The target was an ATP-binding protein from Streptosporangiaceae.

Target sequence: MKDDGVPAHVTRAARECAFSLADLPDLREYAAAEALRRGMREDAIGDFLVALNEVATNAVTHGSTKARLTIWSEGPALVVAVHDDGPEWRLEGEPGHDPPPEDATSGMGLWVARMLSSDLHVTTGPGGTTVTMRFRVGQG

Starting nanobody, numbered sequentially along its chain: QLQLVESGGGLVQAGGSMRLSCAASGSVSGYIMGWHRQAPGKQRELVAAIIGRLEFYDDSVKGRFTISRDNTKNTVYLQMNSLKVEDTAVYYCARDDGKSFSNVYWGQGTQVTVSS

The predicted pose of the binder on its target:
Amino acid sequence: MKDDGVPAHVTRAARECAFSLADLPDLREYAAAEALRRGMREDAIGDFLVALNEVATNAVTHGSTKARLTIWSEGPALVVAVHDDGPEWRLEGEPGHDPPPEDATSGMGLWVARMLSSDLHVTTGPGGTTVTMRFRVGQG
Amino acid sequence: QLQLVESGGGLVQAGGSMRLSCAASGSVSGYIMGWHRQAPGKQRELVAAIIGRLEFYDDSVKGRFTISRDNTKNTVYLQMNSLKVEDTAVYYCARDDGKSFSNVYWGQGTQVTVSS
Repeated sequence: MKDDGVPAHVTRAARECAFSLADLPDLREYAAAEALRRGMREDAIGDFLVALNEVATNAVTHGSTKARLTIWSEGPALVVAVHDDGPEWRLEGEPGHDPPPEDATSGMGLWVARMLSSDLHVTTGPGGTTVTMRFRVGQG
Repeated sequence: QLQLVESGGGLVQAGGSMRLSCAASGSVSGYIMGWHRQAPGKQRELVAAIIGRLEFYDDSVKGRFTISRDNTKNTVYLQMNSLKVEDTAVYYCARDDGKSFSNVYWGQGTQVTVSS
């Protein structure tokens, strides 16, 4: 049987797209289709889309009107990176590690995304901010 | 039943350009429309996709290929520039309904051959 044509350690080809706030519904639809194609179980799609929506919305509302999504595979993980060229984040502690205060009007999105992904990492600096998330996909 | 018909393929020299068209018998608006290709002895792979205003590209064609569509003509296009011999393949148009596991609709394909 030879239908695993990509070795487990080989990164599958990335897909990337520029988007703005108005594109979020279409972005989610494409991301869901891509996640399924790459082996995510249907019952995991809901959580995936919630996490993606929080990170993508943050990227196009944090001082920038455009962001870029990149999706690829690393072994049993679907990896999603969202980059924006907005102002450098001022990070106090690990982003999304703790829930925001109950009276906060922002900050809850990264906490939710971290809770729904297998891993979440933020890189921020003068060149912008990248949030990278990993999600477990099926054995395929 | 939805029908997708590709056209515009043929022989082109490396470095050249070519535009593929995909005429759909139904709506292309609101769906993920894609161009896939299959080289001899290889599996079919996604080249580019479009939904709404979003365009997605495989890394191998980024900066050289552009997907677009005309919703009033139910037609999707693939503009291919700076063609390379490795772009040689049968190119297929697809409509992926995204919300259903039952169907991705495929065209019959059009051959693109890039000579050195």

All structures here were computed, so every effect on binding is a prediction rather than a measurement.

Round one made the mutations I51R and G98H in the binder. I51, in CDR2, lay against the target's D26 and E29, while G98, in CDR3, grazed target E29 and A33. The pair was expected to reduce affinity sharply, so the starting nanobody remained the working design. No reliable complex emerged, leaving no contacts to show which mutation was responsible.

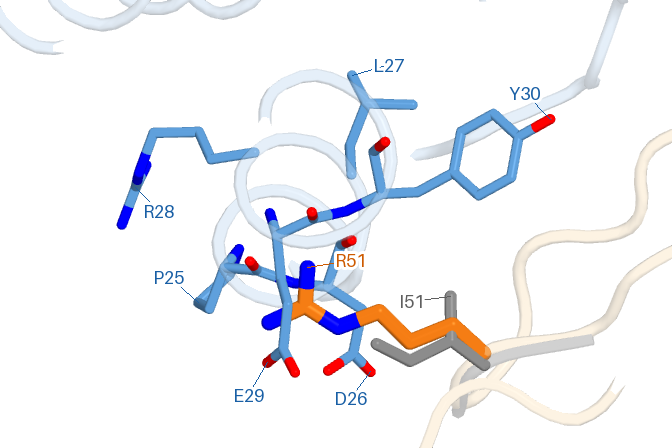
I51R overlaid on the earlier pose, with the old side chain gray, the new one orange and target residues, including D26 and E29, blue. Each close-up shows one of several predicted models, with close polar atoms joined by dashes; the description keeps to bonds found in a majority of the models.

Round two combined I32V with D58T. The binder's I32, in CDR1, rested on target Y30, and its D58, in CDR2, formed a salt bridge with target R15. A large reduction in affinity was expected. The variant could not be placed with confidence, but threonine carries no charge, so losing the bridge was a plausible cause.

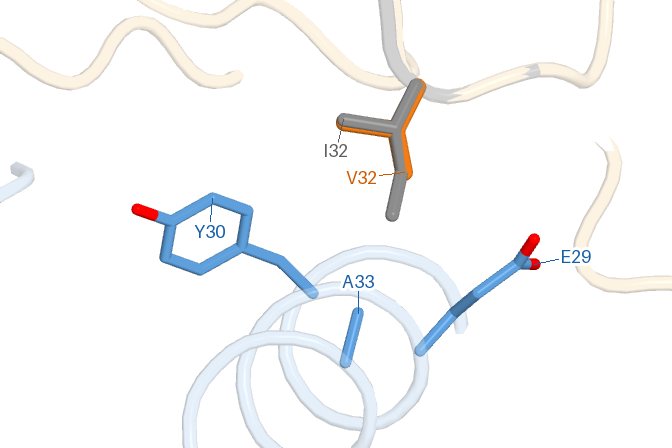
I32V superimposed on the earlier pose, near target E29, Y30 and A33.

Next came L54F and F101H. In CDR2, L54 nestled among the target's C17, F19, D23, D26 and L27, and in CDR3, F101 leaned on target L36. These mutations were expected to reduce affinity greatly, and the binding geometry became uncertain. Phenylalanine may have crowded the leucine's site, or the more polar histidine may have suited L36 poorly.

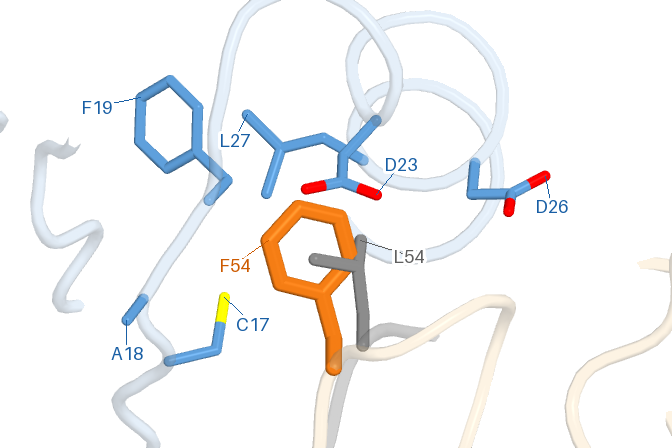
L54F among target C17, F19, D23, D26 and L27.

Round four changed neighbors in CDR2 with E55Y and F56L. E55 only brushed the target's E16 and C17, whereas F56 pressed against target C17 and Y30. Predicted affinity fell far below that of the working design. Without a trustworthy structure, the effect of adding one ring could not be separated from that of removing the other.

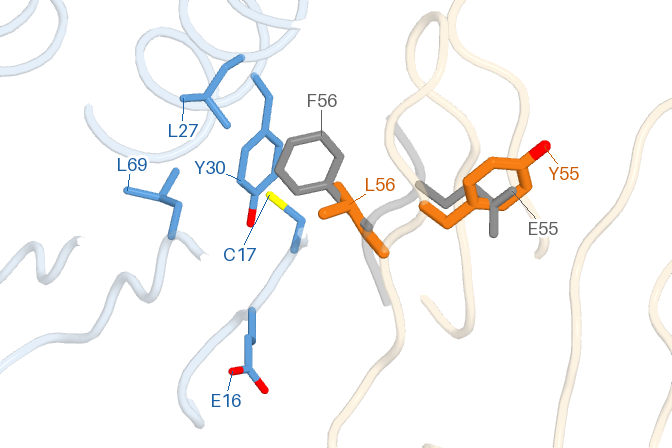
F56L and E55Y beside target E16, C17, L27 and Y30.

In round five, the binder received R53I and F101Y. Its R53, in CDR2, had been paired with the negative charge of target D23, and its F101 had touched target L36. The expected result was much weaker binding, with no dependable pose. Isoleucine could not keep the salt bridge, which may have mattered, although the tyrosine's added hydroxyl could also have contributed.

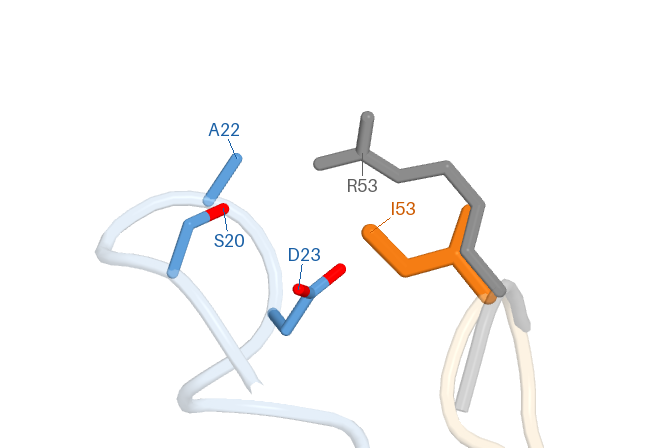
R53I laid over the earlier pose, with target S20, A22 and D23.

Round six tried I32M and K99H. The binder's I32 sat against target Y30, while K99, in CDR3, had no consistent partner on the target. Together they were expected to reduce affinity substantially. No clear binding arrangement was found. Flexible methionine may have fitted the tyrosine less well, but an indirect effect through CDR3 was also possible.

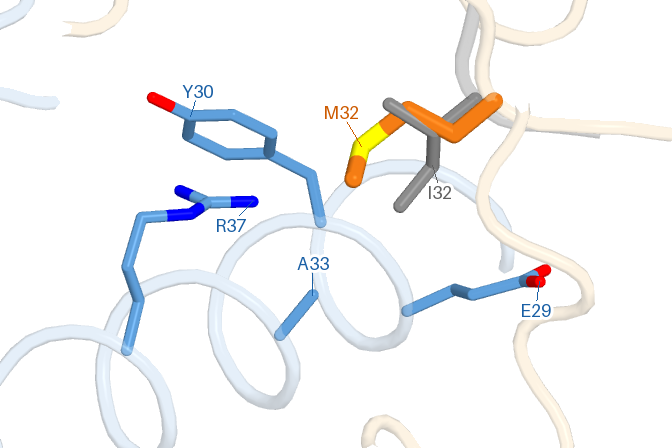
I32M near target E29, Y30, A33 and R37.

Round seven paired G30R with F56V. The binder's G30, in CDR1, hardly reached target E29, and its F56 lay on target C17 and Y30. This variant was expected to enhance affinity, and both mutations entered the working design. V56 kept the same partners, R30 made no lasting target contact, and binder L54 lost its contact with target D23. A compact, branched side chain may have fitted better at position 56, though neither mutation was tested alone.

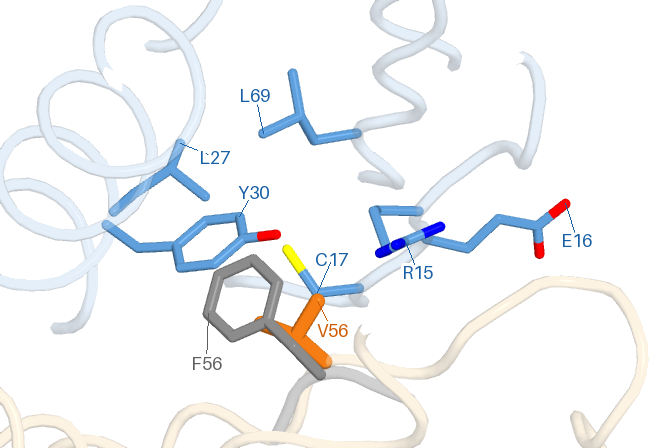
F56V with target R15, E16, C17 and Y30.

Round eight introduced R53Y and G98Y. The binder's R53 held its salt bridge to target D23, and its G98 now had no regular contact with the target. Affinity was expected to drop steeply, and the pair was set aside. The complex could not be modeled reliably, but giving up the charge opposite D23 was again a possible explanation.

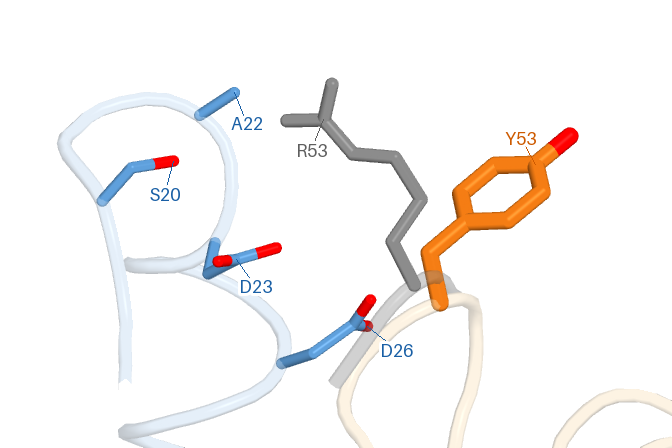
R53Y beside target S20, A22, D23 and D26.

D58N and D96L followed in round nine. Binder D58 formed an ion pair with target R15, while D96, in CDR3, was only just in reach of target R37 in this model. The mutations were expected to reduce affinity severely and gave no convincing pose. Each removed a negative charge near a target arginine, so weaker electrostatic attraction was a reasonable inference.

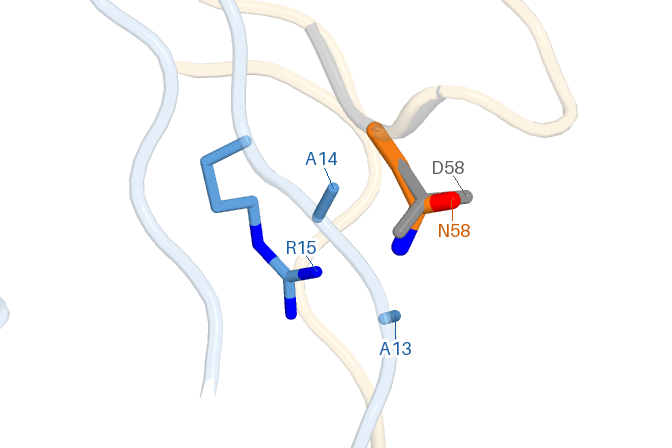
D58N overlaid on the earlier pose, near target A13, A14 and R15.

Round ten made a single mutation, V56I, where the binder's valine met target C17 and Y30. It was expected to enhance affinity and was carried forward. Isoleucine retained both partners. Elsewhere, binder L54 regained target D23 while losing C17, and binder F101 came to rest on target R37. Isoleucine branches next to the backbone as valine does, and its extra carbon probably filled the space more fully.

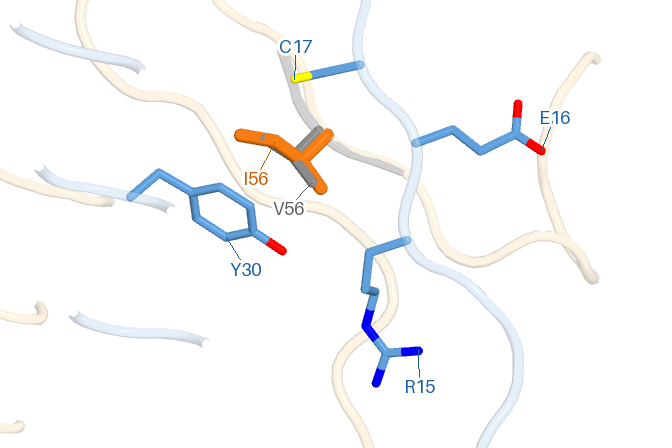
V56I against target R15, E16, C17 and Y30.

Round eleven altered CDR3 with D96S and F101G. In the working design, D96 made a salt bridge with target R37, and F101 lay across target L36 and R37. A major loss of affinity was predicted, and the variant had no well-defined position on the target. Removing both the charge and the ring likely left this loop little to hold on with.

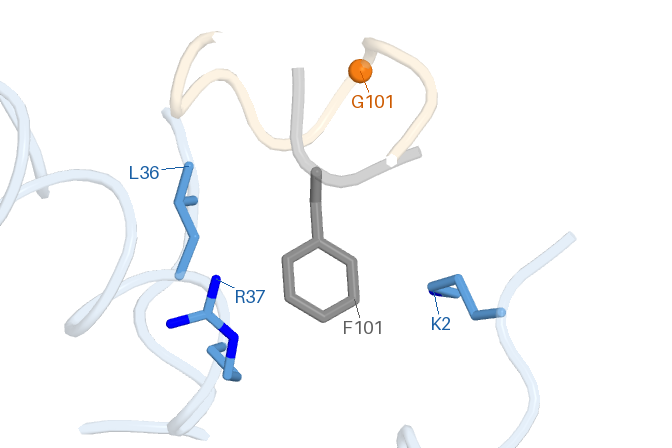
F101G superimposed on the earlier pose, with target K2, L36 and R37.

Round twelve brought I51K and D96E. The binder's I51 lay against the acidic target residues D26 and E29, and its D96 was paired with target R37. The combination was expected to enhance affinity greatly, and it became the working design.

K51 still lay against D26 but now formed salt bridges with both D26 and E29, while E96 kept the bridge to R37. The binder's framework residue L46 also gained a backbone hydrogen bond with target R15, and its F101 reached target A33. Lysine plausibly supplied the charge that this acidic patch favored, and the longer glutamate may have reached R37 more easily, but their contributions could not be separated. Arginine at 51 had fared badly alongside G98H, so positive charge there was no guarantee.

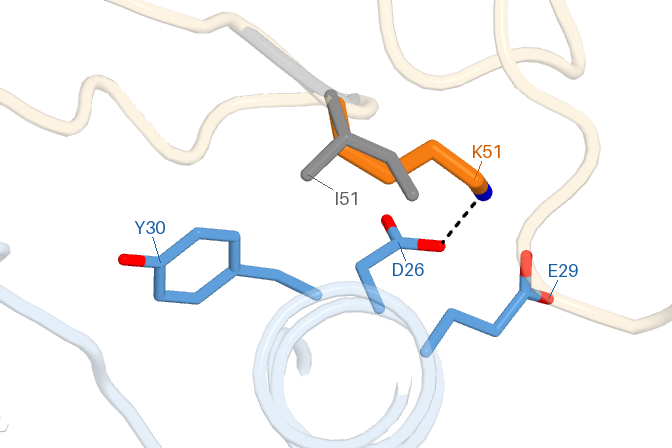
I51K beside target D26, E29 and Y30.

Round thirteen tested E96A alone, at the binder glutamate that bridged to target R37. This was expected to reduce affinity drastically. No credible complex remained. With nothing else changed, the loss could be traced to position 96, most likely because alanine had neither the charge nor the reach to engage the arginine.

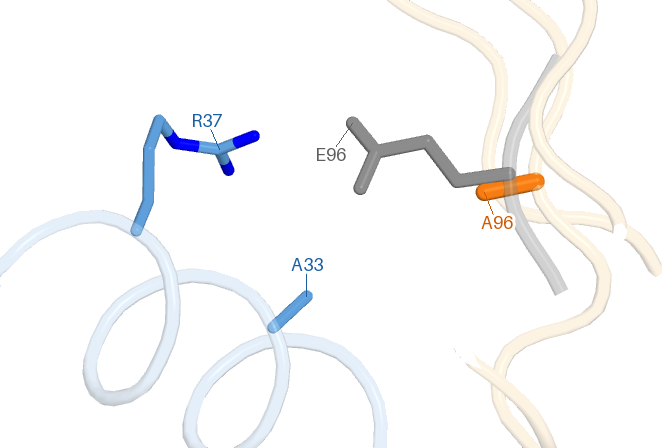
E96A laid over the earlier pose, near target A33 and R37.

In round fourteen, the mutations were I32N and D58E. By then binder I32 only skimmed target E29, Y30 and A33, while binder D58 still bridged to target R15. Much lower affinity was expected, and the working design stood. N32 had no stable target contact, and E58 kept the bridge while also touching target A13. However, R15 lost its backbone hydrogen bond with binder L46 and its contact with binder I56. The longer acid may have disturbed the fit around R15, although a polar residue at 32 could have shared the blame.

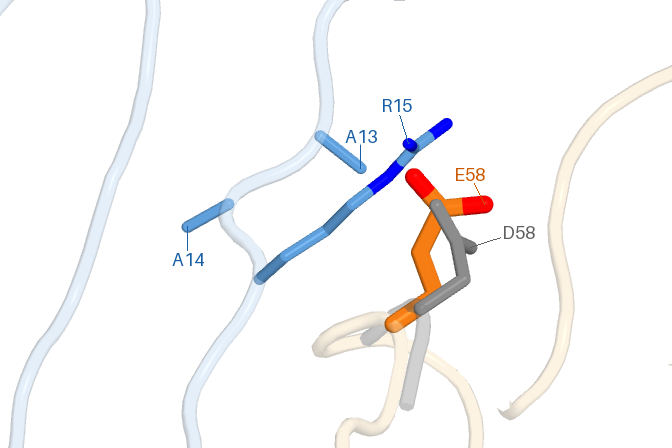
D58E with target A13, A14 and R15.

Round fifteen joined I56M to G98Y. Binder I56 was seated against target R15, C17 and Y30, and binder G98 made glancing contact with target E29. The pair was expected to reduce affinity by a wide margin. M56 kept C17 and Y30 but lost R15, and Y98 settled on target E29, A32 and A33. Meanwhile, binder F101 exchanged target A33 for E42. The tyrosine may have displaced F101, or methionine may have fitted less snugly, a reminder that new contacts need not improve an interface.

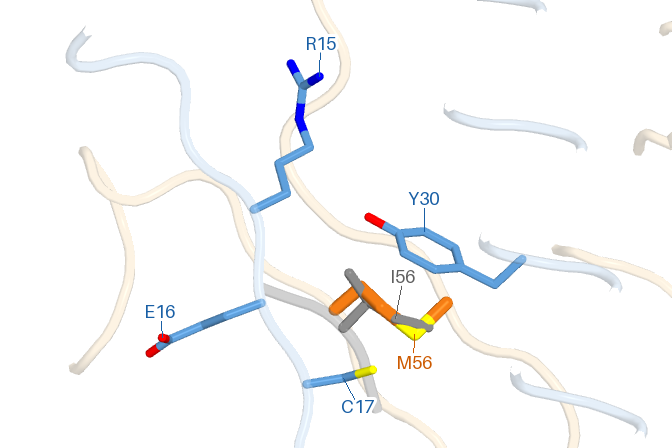
I56M near target R15, E16, C17 and Y30.

Round sixteen made R53L and L54I in CDR2. R53 formed its salt bridge with target D23, and L54 sat among target F19, D23, D26 and L27. Expected affinity was far lower, so neither mutation was kept. The pose was too uncertain to interpret, though the missing charge and the shifted branch point were both plausible causes.

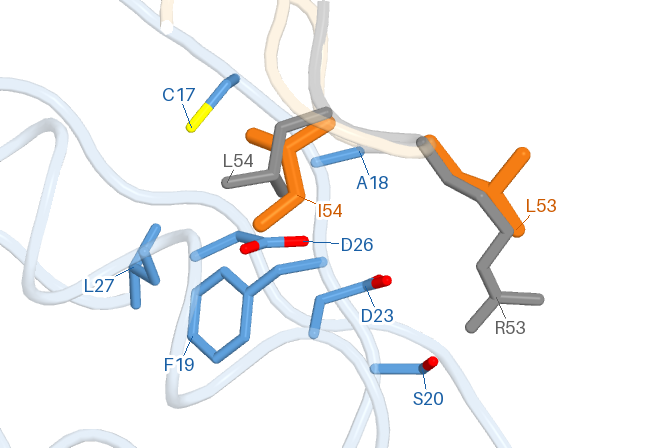
L54I and R53L overlaid on the earlier pose, with target F19, D23, D26 and L27.

The best design of the series carried G30R, I51K, F56I and D96E, and it was expected to bind far more tightly than the starting nanobody.

Final sequence: QLQLVESGGGLVQAGGSMRLSCAASGSVSRYIMGWHRQAPGKQRELVAAIKGRLEIYDDSVKGRFTISRDNTKNTVYLQMNSLKVEDTAVYYCAREDGKSFSNVYWGQGTQVTVSS

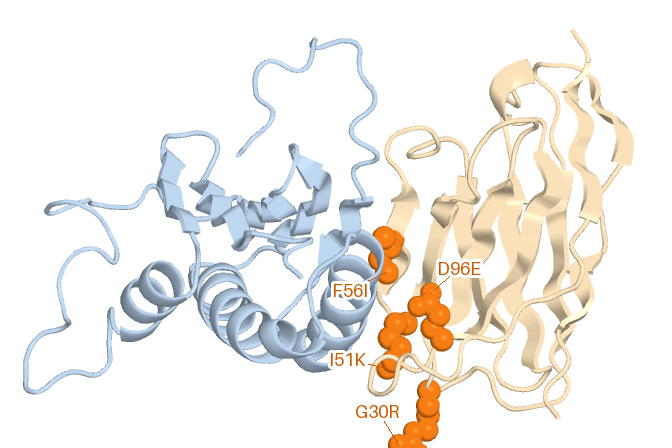
The whole final complex, with the target pale blue, the binder pale orange and the side chains that differ from the start as orange spheres.

Overall, the predictions favored a binder that matched this target's charges around a closely fitted hydrophobic center. In CDR2, that meant lysine at 51 facing target D26 and E29, arginine at 53 facing D23, and aspartate at 58 facing R15. The center was leucine at 54, against target F19 and L27, and isoleucine at 56, against R15, C17 and Y30. In CDR3, the favored residues were an acid at 96, glutamate in the best design, opposite target R37, and phenylalanine at 101 against A33 and L36.

The confidently modeled final interface also had backbone hydrogen bonds linking binder L46, Y57 and D59 to target R15, E16 and A14, respectively, and a salt bridge from binder K62 to target E16. The binder's R30 had no evident interface role.

The clearest thing to avoid was removing the acid at binder position 96. More tentatively, because those mutations came in pairs, the predictions disfavored neutralizing 53 or 58, lengthening 58, replacing I32, L54 or F101, using leucine or methionine at 56, and putting a bulky ring at 98.